# A nanobody against HisH, one mutation at a time

Picture a stretch of protein surface where an exposed strand runs through a short loop into helices. The strand offers backbone hydrogen bonds, and the helices present both greasy and charged side chains. This is the surface our nanobody covers on the HisH subunit of imidazole glycerol phosphate synthase from Actinomycetes.

Here is the target: MIPHMGWNTVDAAPGSQLFAGLDAGTRFYFVHSYAVQKWELETPGESPIAPPLVTWATHHVPFVAAVENGPLAATQFHPEKSGDAGAVLLSNWVKGIS

And here is the starting nanobody: DVQLVESGGGLVQPGGSLRLSCAASGRTDYFAVMGWFRQAPGKAREFVVAIGAGGNILDAVSLEGRFTISRDNAKNTVYLQINSLRPEDTAVYYCASFFFLFGLIYYNDNGHGYWGQGTLVTVSS

Modelled complex:
Amino acid sequence: MIPHMGWNTVDAAPGSQLFAGLDAGTRFYFVHSYAVQKWELETPGESPIAPPLVTWATHHVPFVAAVENGPLAATQFHPEKSGDAGAVLLSNWVKGIS
Amino acid sequence: DVQLVESGGGLVQPGGSLRLSCAASGRTDYFAVMGWFRQAPGKAREFVVAIGAGGNILDAVSLEGRFTISRDNAKNTVYLQINSLRPEDTAVYYCASFFFLFGLIYYNDNGHGYWGQGTLVTVSS
Repeated sequence: MIPHMGWNTVDAAPGSQLFAGLDAGTRFYFVHSYAVQKWELETPGESPIAPPLVTWATHHVPFVAAVENGPLAATQFHPEKSGDAGAVLLSNWVKGIS
Repeated sequence: DVQLVESGGGLVQPGGSLRLSCAASGRTDYFAVMGWFRQAPGKAREFVVAIGAGGNILDAVSLEGRFTISRDNAKNTVYLQINSLRPEDTAVYYCASFFFLFGLIYYNDNGHGYWGQGTLVTVSS
């Protein structure tokens, strides 16, 4: 278990709205000691809800950096601490819920 | 059960200033990120500025620093100072709140418990 404090890149999910217009080298600020490492708890094809897009990052091991499912989104990084990249991400998010 | 109430909007001449307030009540988390968004007539809602519980501020790149956010964590209230107002700043201004859960931020849980009703700012001569 290794704390993650600092800037890191993400592997944006194909088709992501959150990360639209941000390149692969874009860094976001992370501060956590605990992260989700498995994404297998939902089977969306068995419910009316479409499957979420999952964006991964790596800090020693792969972990979930963001999840988006229509108007719902969550990130492990802090957009408010991520400079211009965070501003773009929040702008993309709000466009997706309009 | 979070309620956000914006206030302070109104009619202002170009070049003027306004101070908006957003009071949060109910089951708020002290580590919540709070922010301001706006929607001009006929346009999509856009990000203005956000502030974390620790005081860090994230501004929208396009707004040239004319919008200043501040926060009183003891009152669960954020303020938006808007200076040098322009006609294109005419919009409904919405306050929004985002929560931490084990280092995760989620932005919306169904779209209605984490947004205020909005306060109208009209910039007109």

Numbering runs sequentially along each chain, with no antibody scheme. Every structure and binding outcome you will meet is a computed estimate, and none has been measured. Each candidate is made from the working design, the best so far, and compared with it. We begin without a reliably modelled pose.

## The binder's CDR3 and CDR2

When we put G103K into the binder's CDR3, predicted affinity falls. Neither version settles into a trustworthy pose, so contacts cannot tell us why. We keep the glycine.

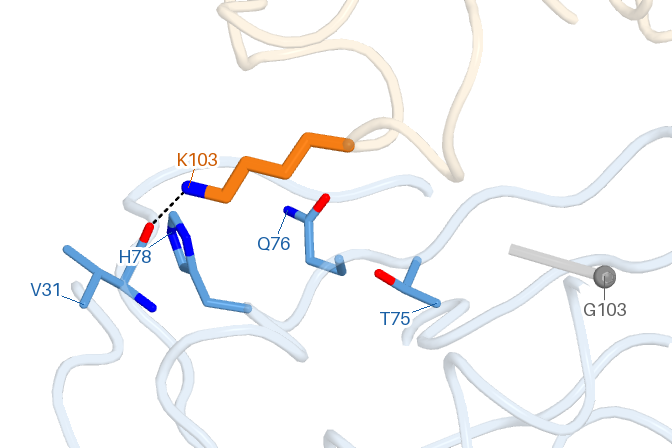
G103K near target V31, T75, Q76 and H78, with the old binder overlaid on the new pose, the old side chain gray, the new one orange and target residues blue. Each close-up shows one of several predicted models, with close polar atoms joined by dashes; some don't hold up in repeat predictions, and the text doesn't count them.

L58Y, in CDR2, is predicted to reduce affinity. Again there is no dependable interface to interpret, and leucine stays.

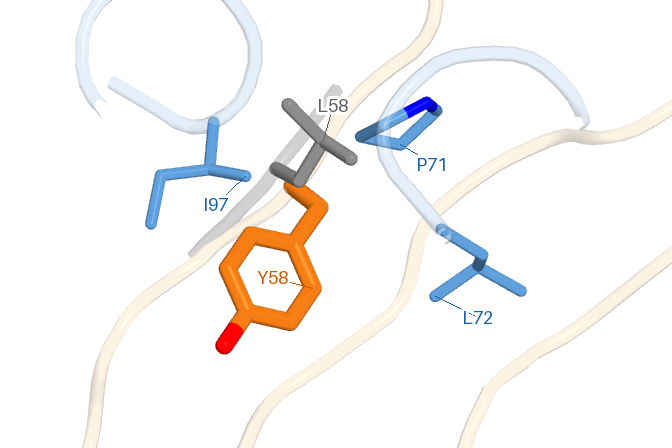
L58Y near target P71, L72 and I97, with the old binder overlaid on the new pose.

With Y107W, in CDR3, the modelled interaction benefits. Now we have a pose. The tryptophan lies against target L18, A73, T75, P79, L89, L90 and W93, and its backbone hydrogen-bonds to that of A73. A larger nonpolar ring plausibly anchors the loop in this greasy patch between strand and helix. This becomes the working design.

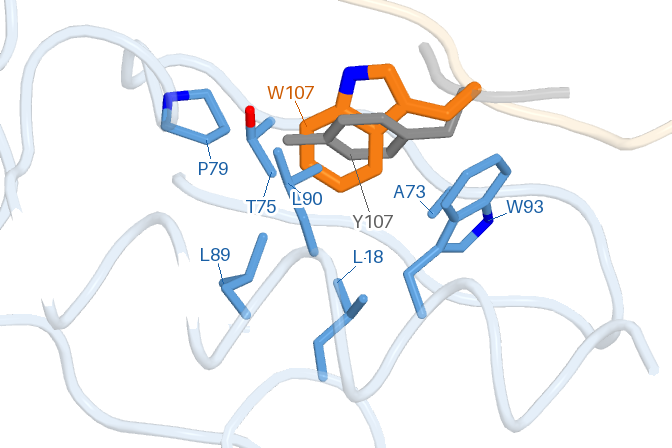
Y107W with target L18, A73, T75, P79, L89, L90 and W93.

Put in L58I, and predicted affinity drops sharply. The leucine rests on target E80, G83, G86 and A87; with isoleucine, the pose is no longer credible. Glycine and alanine allow close approach, so this surface may be particular about shape. Leucine stays.

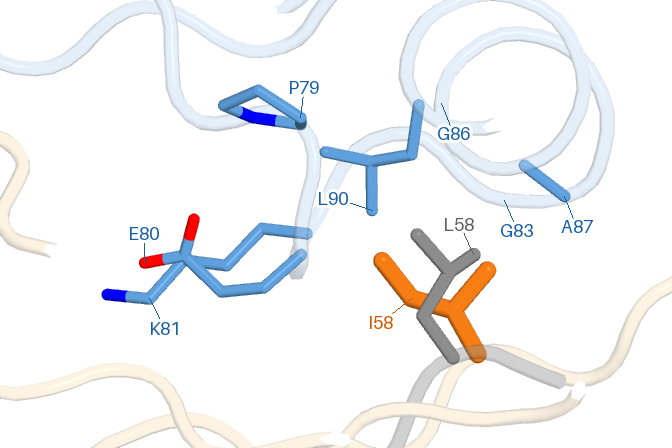
L58I with target E80, G83, G86, A87 and their neighbors.

G52S in CDR2 and D109F in CDR3, made together, probably reduce predicted affinity. Binder position 52 grazes target E80 either way. The phenylalanine keeps the aspartate's contact with target P71 and adds I97, but binder W107 loses target L18, T75 and L89. We cannot separate the two mutations here, and we take neither.

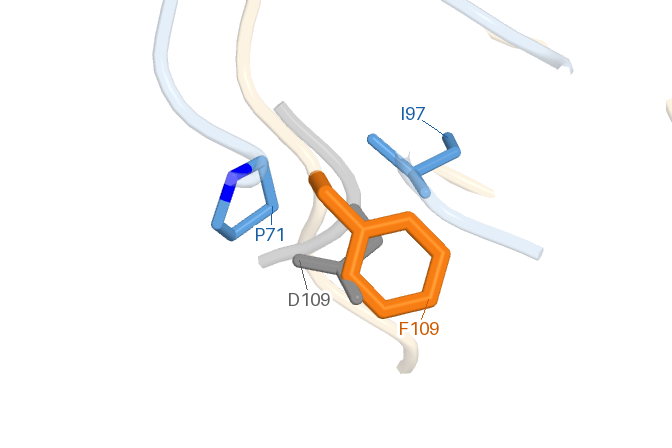
D109F with target P71 and I97.

With Y106F, in CDR3, the modelled interaction is essentially unaffected. Either ring sits against target A74, suggesting that the hydroxyl adds little. A hydrogen bond from the backbone of binder G103 to target Q76 disappears at no evident cost. We stay with tyrosine.

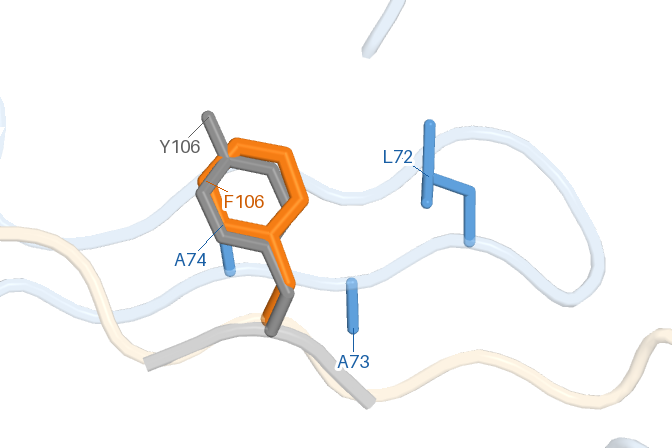
Y106F with target L72, A73 and A74.

## Around the target's helices

Introduce F98V at the base of CDR3, and predicted affinity falls steeply. The phenylalanine presses against target W93, while the valine variant has no reliable pose. Valine is presumably too short to replace that aromatic contact, so we keep the ring.

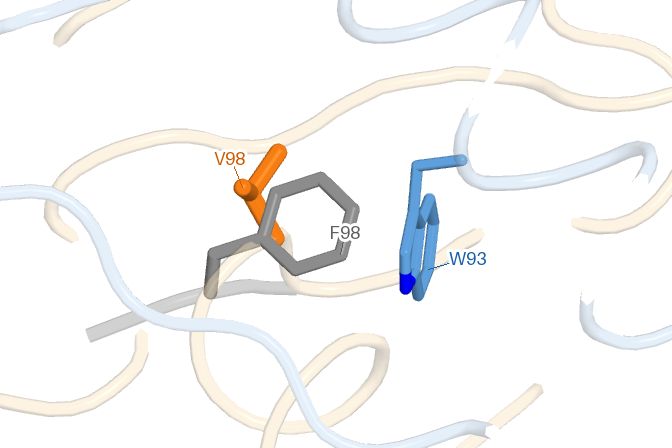
F98V beside target W93, with the variant overlaid on the earlier pose.

G52S on its own is predicted to reduce affinity greatly. The glycine only brushes target E80, yet replacing it leaves the pose uncertain. That faint contact does not explain the loss, or why the pose survived when D109F came along too. Glycine stays.

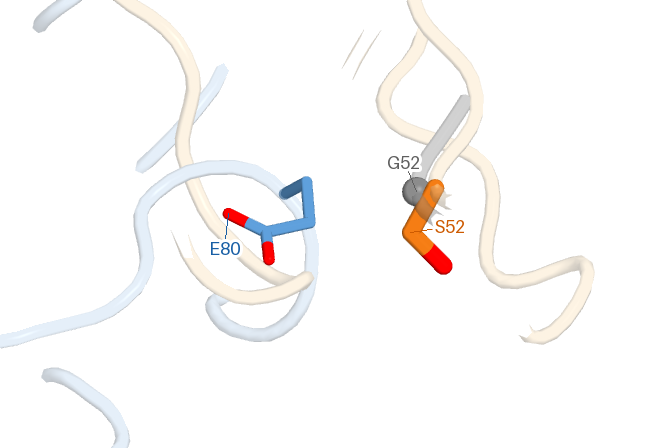
G52S beside target E80, with the variant overlaid on the earlier pose.

With W107M, the modelled interaction benefits. Methionine keeps the backbone bond to target A73 and touches A73, L89 and W93, giving up the ring's other contacts. Elsewhere, binder N56 reaches target E80, and the bond from binder G103 to target Q76 goes. Perhaps a flexible nonpolar chain lets the whole binder seat better, even while covering less. We carry M107 forward.

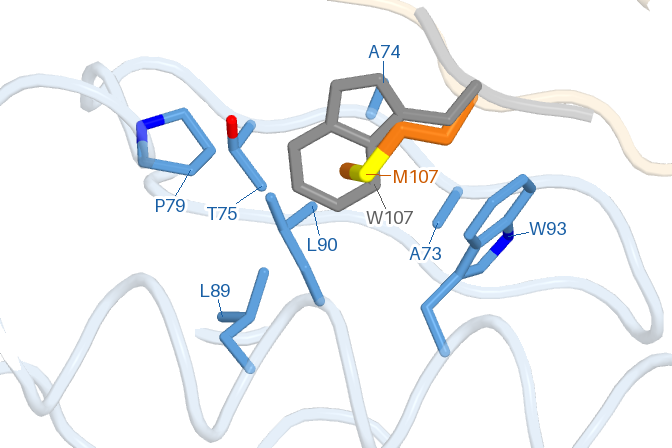
W107M with target A73, L89, L90, W93 and their neighbors.

When we try G52A, predicted affinity falls a long way. A single methyl group near target E80 is enough to leave us without a dependable pose. CDR2 may need a backbone shape that glycine adopts most easily, though the contacts do not show this. The working design stands.

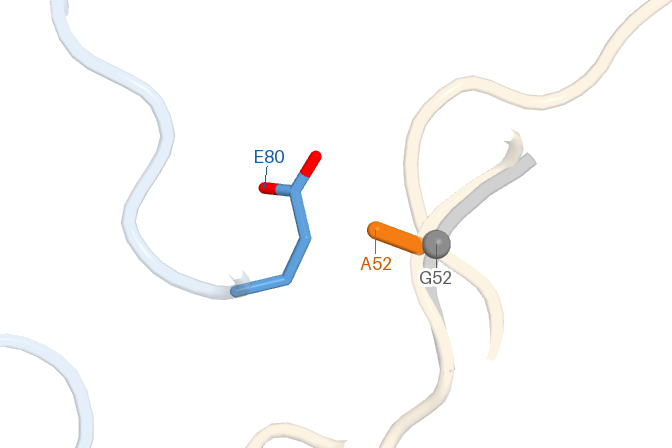
G52A beside target E80, with the variant overlaid on the earlier pose.

## Along the target's strand

V33W in CDR1, paired with L104P in CDR3, is predicted to reduce affinity severely. The valine touches target E80 and the leucine lies along A74, T75 and Q76; after the swap, no pose is convincing. Tryptophan could crowd the interface, or proline could distort the loop beside the strand. Either might be responsible, and both are dropped.

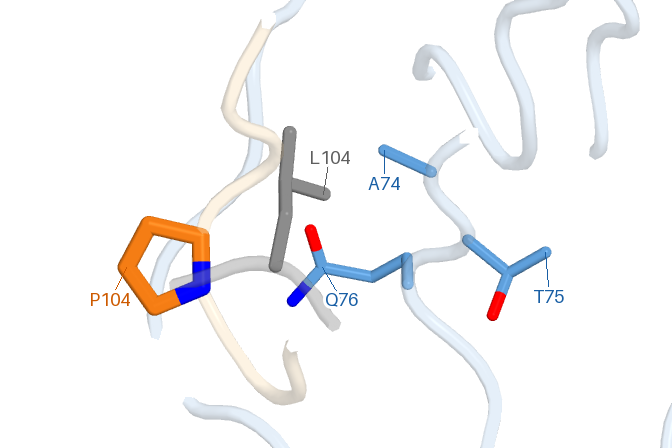
L104P with target A74, T75 and Q76.

With L104M, the modelled interaction benefits. Methionine meets the same target residues, A74, T75 and Q76, while binder W115 in the framework gains a contact with target I97. An unbranched chain may lie more comfortably on the strand, although the unchanged local contacts leave that open. M104 joins the working design.

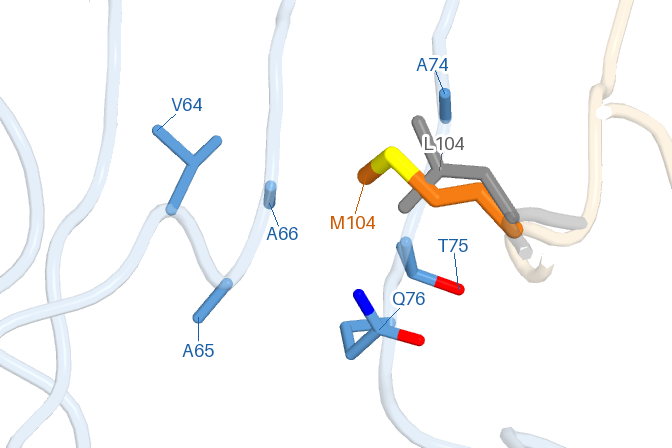
L104M with target V64, A65, A66, A74, T75 and Q76.

Put N108S and D109K into CDR3 together, and predicted affinity rises. The asparagine leaned on target L72, whereas serine only skims P71, L72 and W93. The aspartate touched target P71 and I97. Lysine keeps both, adds W93 and G96, and forms hydrogen bonds to Q17 and the backbone of P71. Its long hydrocarbon stem and polar tip seem suited to this mixed surface.

The neighbors adjust too. Binder R45, F98 and N110 gain contacts with target I97, L90 and P71, respectively, while R45 loses a hydrogen bond to target S98 and binder F47 leaves target S91. The credit belongs to the pair, and we keep both.

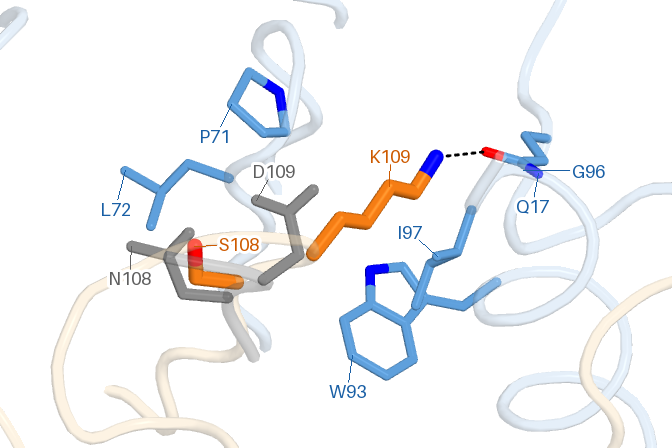
N108S and D109K with target Q17, P71, L72, W93, G96 and I97.

## Charged and polar side chains around the interface

G52R is predicted to reduce affinity. Where glycine hardly reached target E80, arginine forms a salt bridge with it. But it also brings positive charge close to target K81, and binder N56 loses its contact with E80. Those costs, perhaps along with the loss of glycine's backbone freedom, appear to outweigh the bridge. We keep G52.

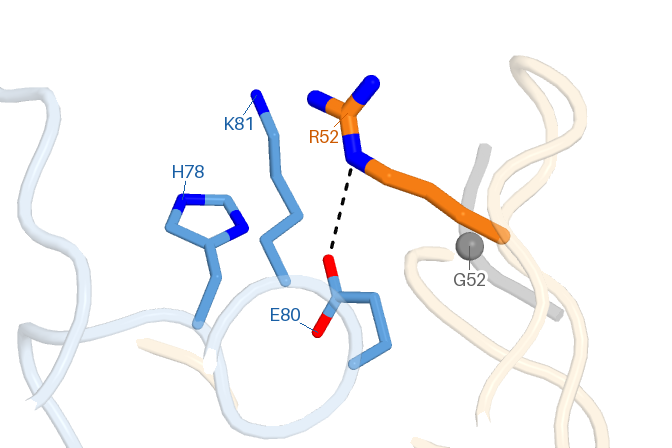
G52R with target H78, E80 and K81.

With F102K, in CDR3, the modelled interaction is about the same. Neither side chain makes a lasting contact with the target, which likely explains why so different a residue is tolerated. The working design retains phenylalanine.

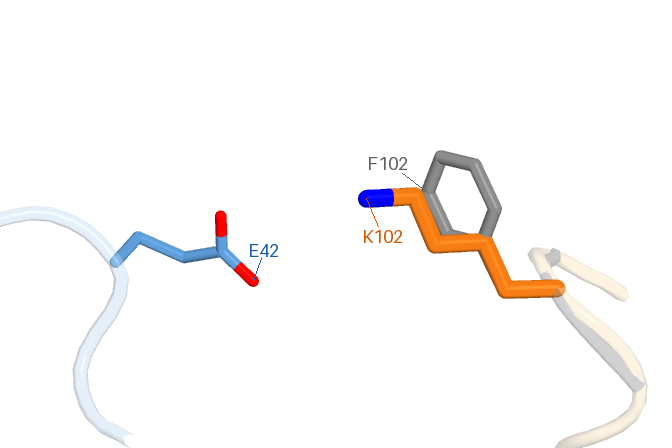
F102K with target E42.

When we put in M107Q, predicted affinity plunges. In the working design, methionine touches target A73, L90 and W93 and makes the backbone bond to A73. Glutamine holds no stable contact, and the pose shifts. Binder R45, N56 and M104 lose target I97, E80 and A74, respectively, though binder F47 regains S91. The two side chains are similar in length, so the likely trouble is a polar amide in a greasy site. Methionine stays.

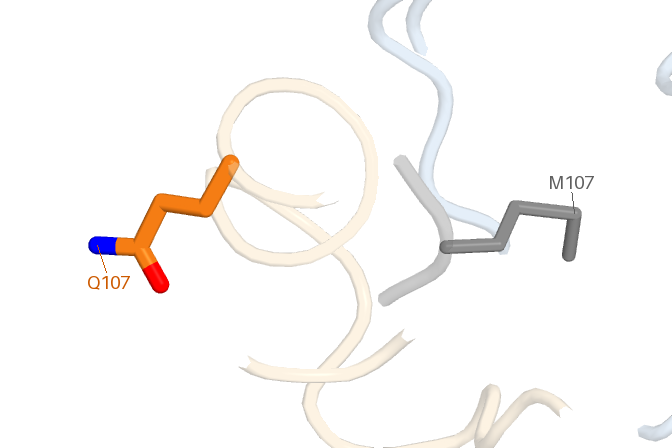
M107Q, with the old binder overlaid on the new pose and no target residue close enough to be drawn.

## The whole interface

The best design overall carries L104M, Y107M, N108S and D109K, all in CDR3. It is predicted to bind far better than the starting nanobody, with a confidently modelled interface.

Here is its sequence: DVQLVESGGGLVQPGGSLRLSCAASGRTDYFAVMGWFRQAPGKAREFVVAIGAGGNILDAVSLEGRFTISRDNAKNTVYLQINSLRPEDTAVYYCASFFFLFGMIYMSKNGHGYWGQGTLVTVSS

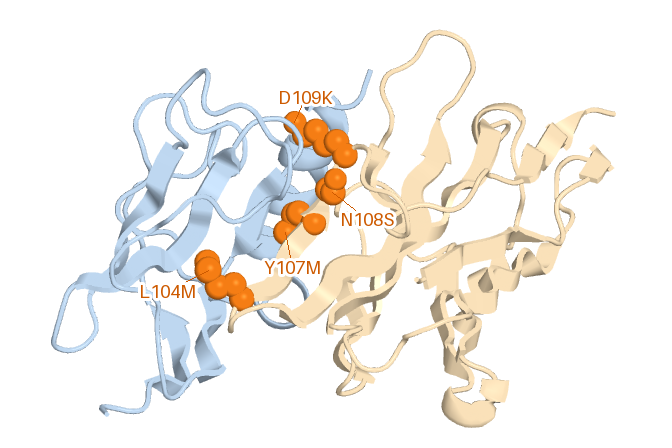
The final complex, with the target pale blue, the binder pale orange and side chains that differ from the start as orange spheres.

So what does this target want? The predictions favor a CDR3 laid along its exposed strand, with backbone hydrogen bonds from binder I105, M107 and K109 to target T75, A73 and P71. They favor methionine at binder position 104 and a nonpolar side chain at 107, where methionine does best of those tried. Position 106 takes either aromatic ring tested, and the favored ending is serine at 108 together with lysine at 109.

On the helices, the predictions favor hydrophobic cover. Binder F98 meets target L90 and W93, and framework residues F37, R45, F47 and W115 spread over the patch from target A87 to I97. In CDR2, they favor leucine at 58 against the target's small residues, and glycine at 52. Position 102 appears to have room for variation.

They count against a polar amide at binder position 107, shrinking F98 to valine, reshaping L58, lysine at 103, and the combination of W33 with P104. Every replacement tried for G52 is disfavored as well, even one that makes a salt bridge with target E80.